Fitting a minibinder to Mailhella serine acetyltransferase

How does a small helical protein grip a surface made largely of loops and studded with arginines? Each arginine offers a charged tip and a nonpolar stem, while loops expose backbone groups that need well-aimed hydrogen bonds. That is the problem at this site on serine acetyltransferase from Mailhella.

The target, possibly one domain of the enzyme: MPDRYLPPILPCSTCGSHEQKLESCLPAGRRHALWRVVCPCGCALTQWAVSEGAAIRLWNRFLGENPEQ

The starting 92-residue minibinder: KRRMRRLRRKLKRIARKYANKIEKYLKQGDEKKAAKAAMDALNEAGEAEKKDAAHSEEMELMAEDLLSGIDFYLTRGQLRRLARFLRRWVAQ

This is the structural model for those sequences.
């Protein structure tokens, strides 16, 4: 199965949720999906990225809560 | 380390192939074929990423860099800039 090692998805910096999900879409003509991380509260989501890892790295950089508590 | 070198070579080969094709079709004024070549580049590089880059984060990041650049220029219809990006990527 395609369970590769992915970085952990950090909690949402806006609402604190740990329930983030990867969402995918497959644009016409492409063989591989684009991915984004979405917060279930609807408050934040990433732009579409070329892979799951890329989407998670975008989320963690810009939308993830710093775990310094 | 040996896998990383093999992947880099494969991705450079893909980038070179499609830079050549895109430039050719743009010179001919055939933007539809150039866009098709750009889509083919994305699909072929994506297959290489899925097949060969799963072994380490470093390999994933290298493949993601190429894929993200192709995706960026393809979705904006900037095929001349895409060809330049591919050439620069090969030169690294």
């Amino acid at each position: 199965m395609p369970d590769r090692y992915l970085p952990p998805i950090l909690p949402c910096s806006t609402c604190g949720s740990h329930e983030q999900k990867l969402e995918s879409c497959l644009p016409a003509g492409r063989r591989h999906a684009l991915w984004r991380v979405v917060c279930p509260c609807g408050c934040a989501l990433t732009q579409w990225a070329v892979s799951e890892g890329a989407a998670i790295r975008l989320w963690n950089r810009f939308l993830g809560e710093n775990p310094e508590q | 380390k040996r896998r990383m070198r093999r992947l880099r070579r494969k991705l450079k080969r893909i980038a070179r192939k499609y830079a050549n094709k895109i430039e050719k079709y743009l010179k001919q004024g055939d933007e539809k074929k150039a866009a098709k070549a750009a889509m083919d580049a994305l699909n072929e590089a994506g297959e290489a990423e899925k097949k060969d880059a799963a072994h380490s984060e470093e390999m994933e990041l290298m493949a993601e860099d190429l894929l993200s650049g192709i995706d960026f220029y393809l979705t904006r219809g900037q095929l001349r800039r895409l060809a330049r990006f591919l050439r620069r990527w090969v030169a690294q």

Every structure and change in binding here is computed, and none is measured. Each trial mutates the current lead, initially the starting design, whose second and third helices face the target.

1. Q: Binder Met39 rests against target Gly29 and Arg30, binder Gly46 grazes target His32, and binder Leu61 lies against target Arg57. What is the verdict on M39S+G46T+L61E? A: Strongly detrimental to predicted binding. No reliable bound arrangement emerges. Lost nonpolar packing may be responsible, but no single mutation can be blamed.

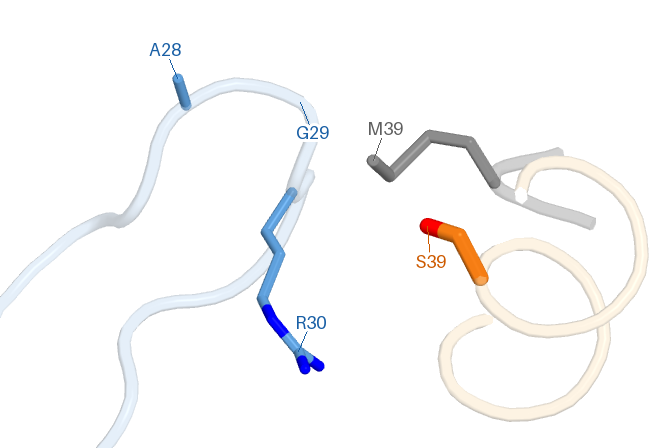
M39S beside target Gly29 and Arg30, with the old side chain gray, the new one orange and target residues blue. Throughout, dashed lines are the polar contacts of just the one model drawn; some don't hold up in repeat predictions, and the text doesn't count them.

2. Q: Binder Glu64, in helix 3, touches target Val50 and Ala54, hydrogen-bonds to Ser51 and the Ala54 backbone, and forms a salt bridge with Arg57. Does E64A weaken or strengthen binding? A: It is predicted to weaken it greatly. The binder has no dependable placement, probably because a methyl group supplies none of those polar bonds.

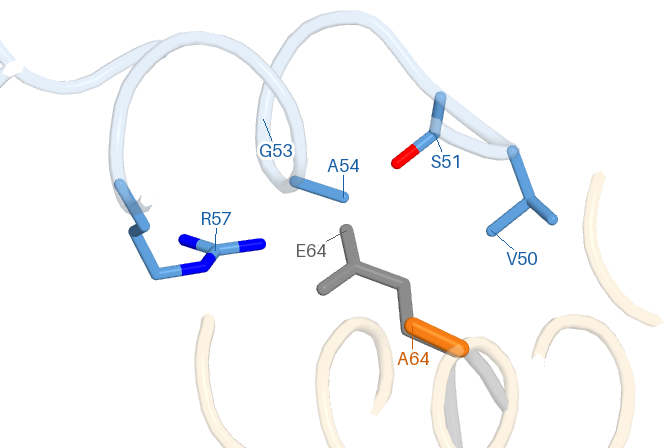
E64A overlaid on the lead, near target Val50, Ser51 and Arg57.

3. Q: Binder Asn43, in helix 2, hydrogen-bonds to the backbone of target Gly29 and Arg31 and nestles against Arg30 and Arg31. What does N43R do to binding? A: It severely impairs modelled binding, leaving the contacts uncertain. A long cation likely fits poorly where a compact amide meets a positive loop.

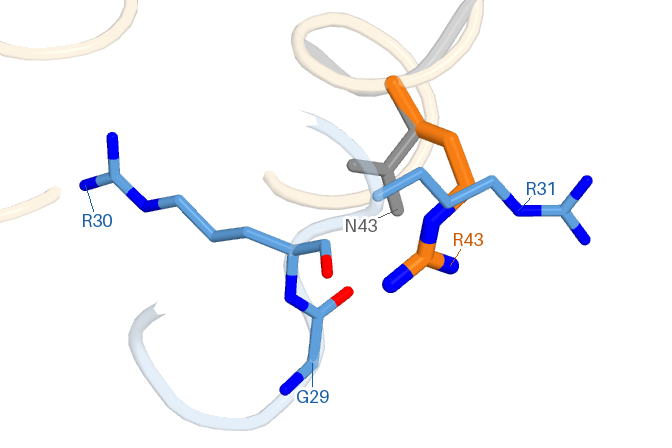
N43R overlaid on the lead, near target Gly29, Arg30 and Arg31.

4. Q: Binder Glu57, in helix 3, forms a salt bridge with target Arg57. Is the E57D version a better binder than the current lead? A: No, it is predicted to be far poorer, with no trustworthy complex. The charge is unchanged, so shorter reach or aspartate's weaker preference for helices may matter.

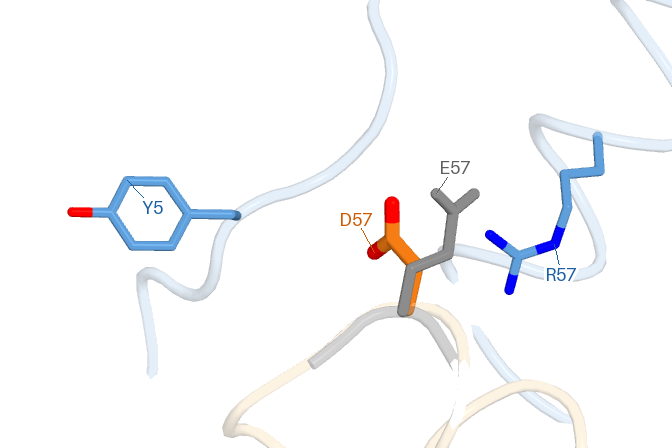
E57D overlaid on the lead, near target Tyr5 and Arg57.

5. Q: Binder Leu61, in helix 3, leans on target Arg57. True or false: the L61M variant and the current lead bind about equally? A: True, in the prediction, and the lead stays. Methionine keeps the same contact, suggesting that another nonpolar side chain can serve here.

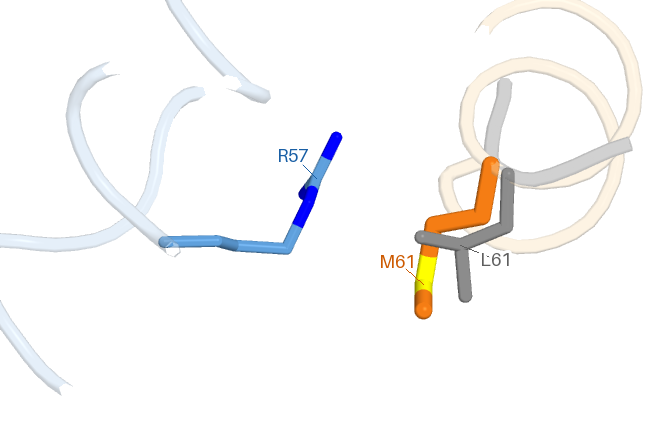
L61M beside target Arg57.

6. Q: At that same contact between binder Leu61 and target Arg57, how does L61D change predicted affinity? A: It falls steeply, and no convincing complex forms. An acid beside arginine sounds attractive, but this position seems to need nonpolar surface, which aspartate hardly offers.

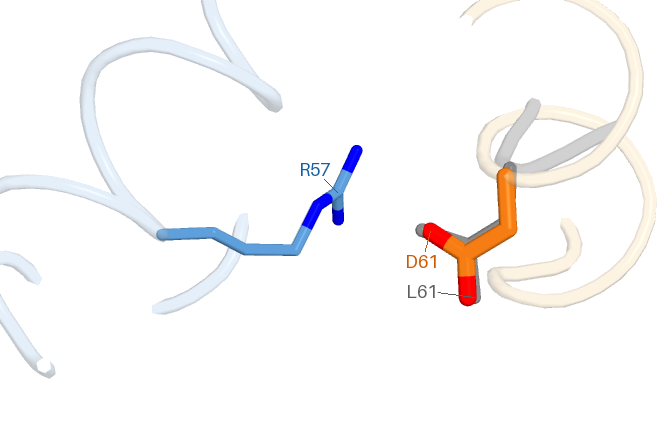
L61D overlaid on the lead, near target Arg57.

7. Q: Binder Met39, in helix 2, covers target Gly29 and Arg30. What is the verdict on M39N? A: Highly detrimental to computed binding, with the binder's placement unresolved. A short polar amide probably cannot reproduce methionine's packing along the loop.

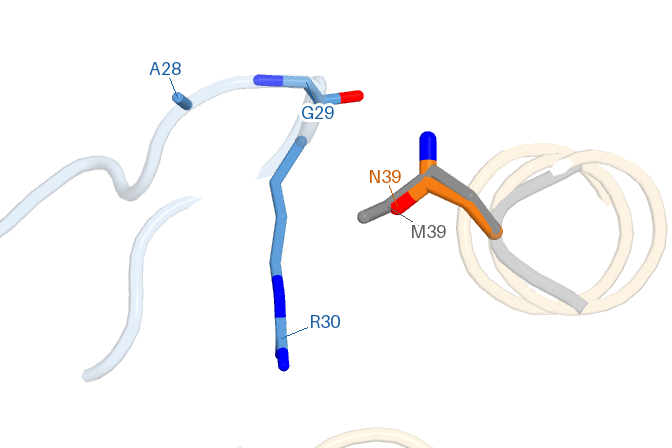
M39N overlaid on the lead, near target Gly29 and Arg30.

8. Q: Binder Met39 contacts target Gly29 and Arg30, binder Glu49 pairs with target Arg4, and binder Thr75 brushes target Arg30. Does M39K+E49W+T75Q weaken or strengthen binding? A: It sharply weakens predicted binding, and no new contacts can be trusted. Lysine near target Arg30 may be repelled, though the three effects cannot be separated.

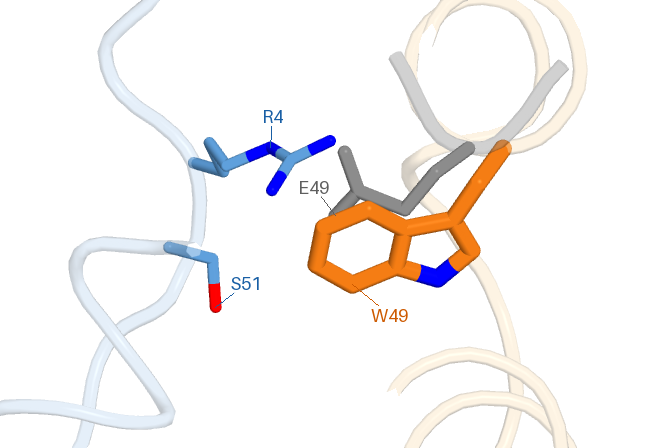
E49W overlaid on the lead, near target Arg4 and Ser51.

9. Q: Binder Glu64 links target Ser51, Ala54 and Arg57. What does E64Y do to binding? A: It is expected to impair it badly, and the model finds no secure fit. Tyrosine can hydrogen-bond, but it lacks the charge and its ring may crowd the site.

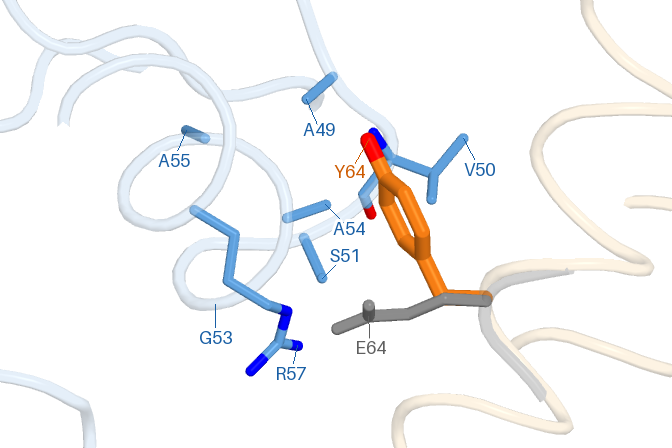
E64Y overlaid on the lead, near target Val50, Ser51 and Arg57.

10. Q: Consider again the salt bridge from binder Glu64 to target Arg57. Does E64R make a better binder than the current lead? A: No, a much poorer one by prediction, without a credible bound structure. Reversing the charge presumably turns attraction into repulsion.

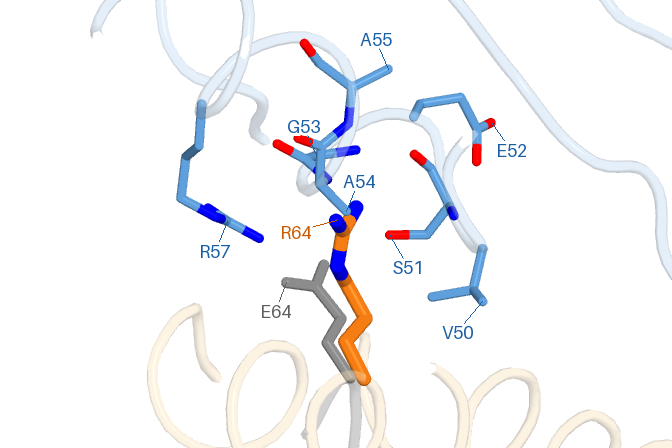
E64R overlaid on the lead, near target Ser51, Glu52 and Arg57.

11. Q: Binder Asn43 holds the backbone of target Gly29 and Arg31, the binder's loop residue Ala54 skims target Arg4, and binder Leu74 makes no lasting target contact. True or false: N43D+A54D+L74D binds about as well as the current lead? A: False; predicted binding is far worse and the arrangement uncertain. Aspartate lacks asparagine's hydrogen-bond donor, and replacing leucine could unsettle the fold, but neither cause is isolated.

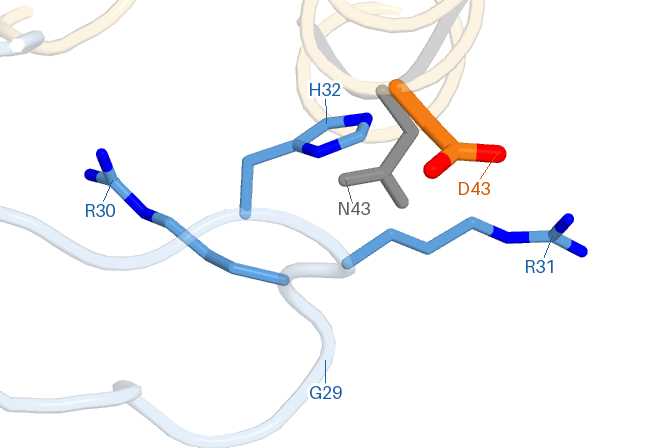
N43D overlaid on the lead, near target Gly29, Arg30 and Arg31.

12. Q: Binder Glu47, in helix 2, rests on target His32 and hydrogen-bonds to it through side chain and backbone. How does E47D change predicted affinity? A: It rises, and this variant becomes the current lead. Asp47 gives up the packing, keeps both hydrogen bonds and adds a salt bridge to target Arg31. The shorter side chain appears to position the charge better.

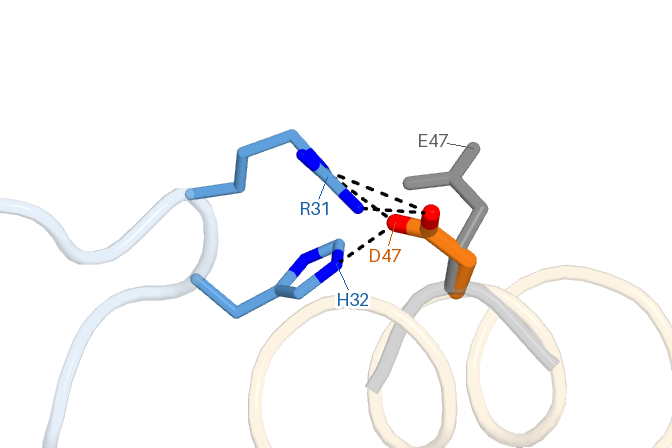
E47D beside target Arg31 and His32.

13. Q: Binder Glu64 still contacts target Val50, Ser51, Ala54 and Arg57. What is the verdict on E64Q? A: Very detrimental to predicted binding. Gln64 hydrogen-bonds to target Ser51 and Arg57 and touches Ala54, but loses the salt bridge, the backbone bond and some packing. Since its size is nearly the same, charge is the likely difference.

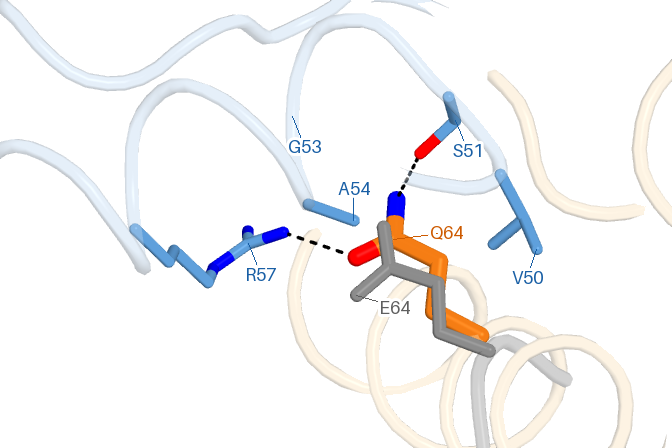
E64Q beside target Ser51, Ala54 and Arg57.

14. Q: Binder Glu49, in helix 2, forms a salt bridge with target Arg4. Does E49G weaken or strengthen binding? A: Neither; modelled binding is about steady, and the lead keeps Glu49. Glycine makes no lasting contact. Binder Lys50 moves from target Arg4 and Glu52 onto His32, and binder Glu64 loses its bond to the target backbone. Relief of lysine-arginine repulsion may offset the losses.

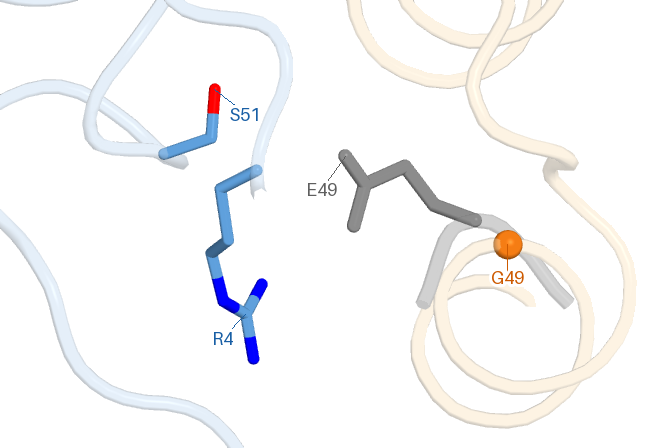
E49G beside target Arg4 and Ser51.

15. Q: Along helix 2, binder Leu42 meets target Arg30, binder Gly46 just reaches target His32, and binder Lys50 pairs with target Glu52 close to Arg4. What does L42M+G46A+K50R do to binding? A: It greatly impairs predicted binding, leaving no reliable complex. Each mutation looks mild, and the contacts do not explain the result.

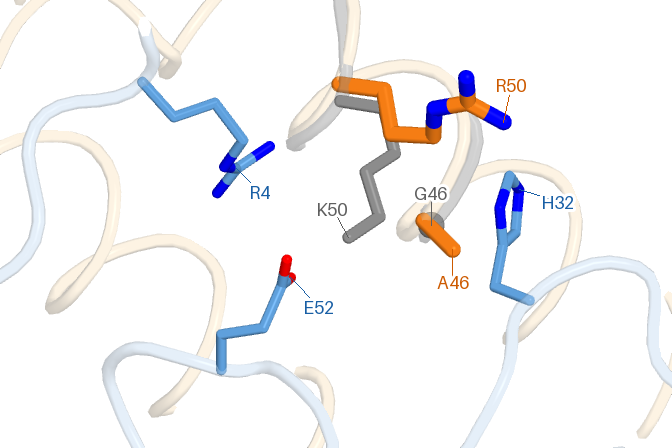
G46A+K50R overlaid on the lead, near target Arg4, His32 and Glu52.

16. Q: Binder Lys1 has no lasting target contact, binder Leu61 lies on target Arg57, and binder Glu64 engages target Val50, Ser51, Ala54 and Arg57. Is K1S+L61I+E64D a better binder than the current lead? A: Yes, by prediction, and all three mutations carry forward. Ser1 stays clear of the target, Ile61 keeps the packing, and Asp64 still holds target Val50, Ser51 and Arg57 but releases Ala54. Binder Glu57 loses its salt bridge. Keeping an acid and a nonpolar neighbour likely preserves the fit, but the contacts neither explain the gain nor assign it to one mutation.

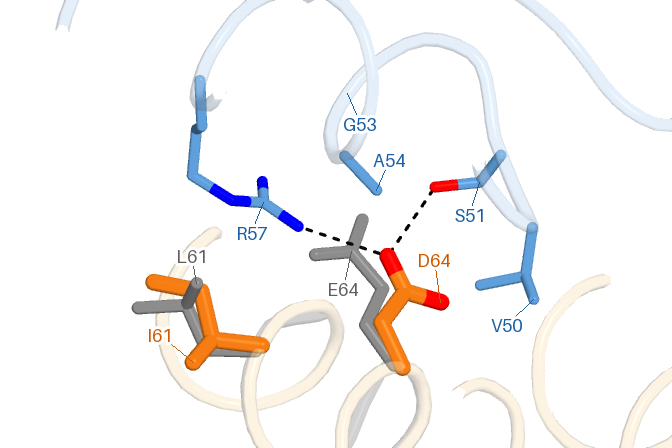
L61I+E64D beside target Val50, Ser51 and Arg57.

17. Q: Binder Glu60, in helix 3, now forms salt bridges with target Arg4 and Arg57. True or false: the E60Q variant and the current lead bind about equally? A: False; the variant is predicted to bind better and takes the lead. Gln60 and the backbone of binder Ala54 both hydrogen-bond to the backbone of target Tyr5. Binder Glu57 settles against Tyr5 and regains target Arg57. Removing one acid may let its neighbour pair with that arginine while the amide secures the target's N-terminal loop.

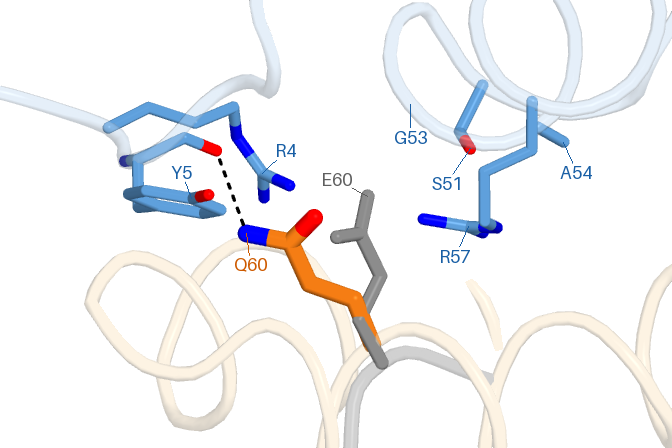
E60Q beside target Arg4, Tyr5 and Arg57.

18. Q: Binder Gly46, in helix 2, makes only glancing contact with target His32. How does G46D change predicted affinity? A: It holds roughly steady, so the lead keeps glycine. Binder Asp46 and Lys50 now press on target His32, and binder Ala54 and Gln60 on target Arg4. However, the backbone of binder Asp47 lets go of His32, and Lys50 loses target Glu52. Gains and losses plausibly cancel.

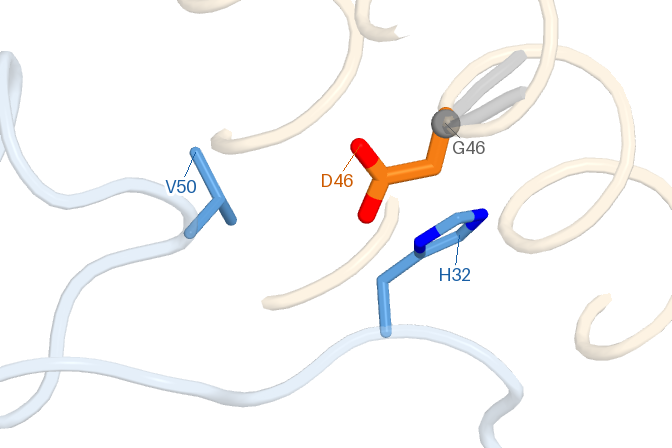
G46D beside target His32 and Val50.

The best design overall comes from trial 17 and carries K1S+E47D+E60Q+L61I+E64D. It is predicted to bind far better than the start, with a confidently modelled interface.

Its sequence: SRRMRRLRRKLKRIARKYANKIEKYLKQGDEKKAAKAAMDALNEAGDAEKKDAAHSEEMQIMADDLLSGIDFYLTRGQLRRLARFLRRWVAQ

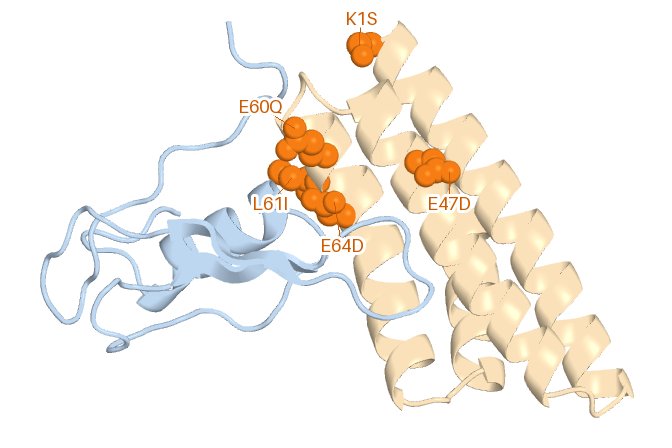
The final complex, with the target pale blue, the binder pale orange and side chains that differ from the start as orange spheres.

What, then, does this target want? On binder helix 2, the predictions favor methionine at 39 and asparagine at 43 against the target loop from Gly29 to Arg31, with aspartate at 47 reaching target Arg31 and His32. On helix 3, they favor glutamate at 57, neutral glutamine at 60, a nonpolar side chain at 61 and an acid at 64, together engaging target Tyr5, Ser51 and Arg57. Binder Leu42, Leu67 and Asp71 add contacts around target Arg30 and Val50, though none is tested alone. Binder positions 46 and 49 each tolerate a substitution without benefit.

The predictions argue against a short polar residue at binder position 39, arginine at 43, aspartate at 57 or 61, and any loss of negative charge at 64. Even on this arginine-rich surface, they reward acids only where well placed, alongside nonpolar packing and hydrogen bonds to the target's backbone.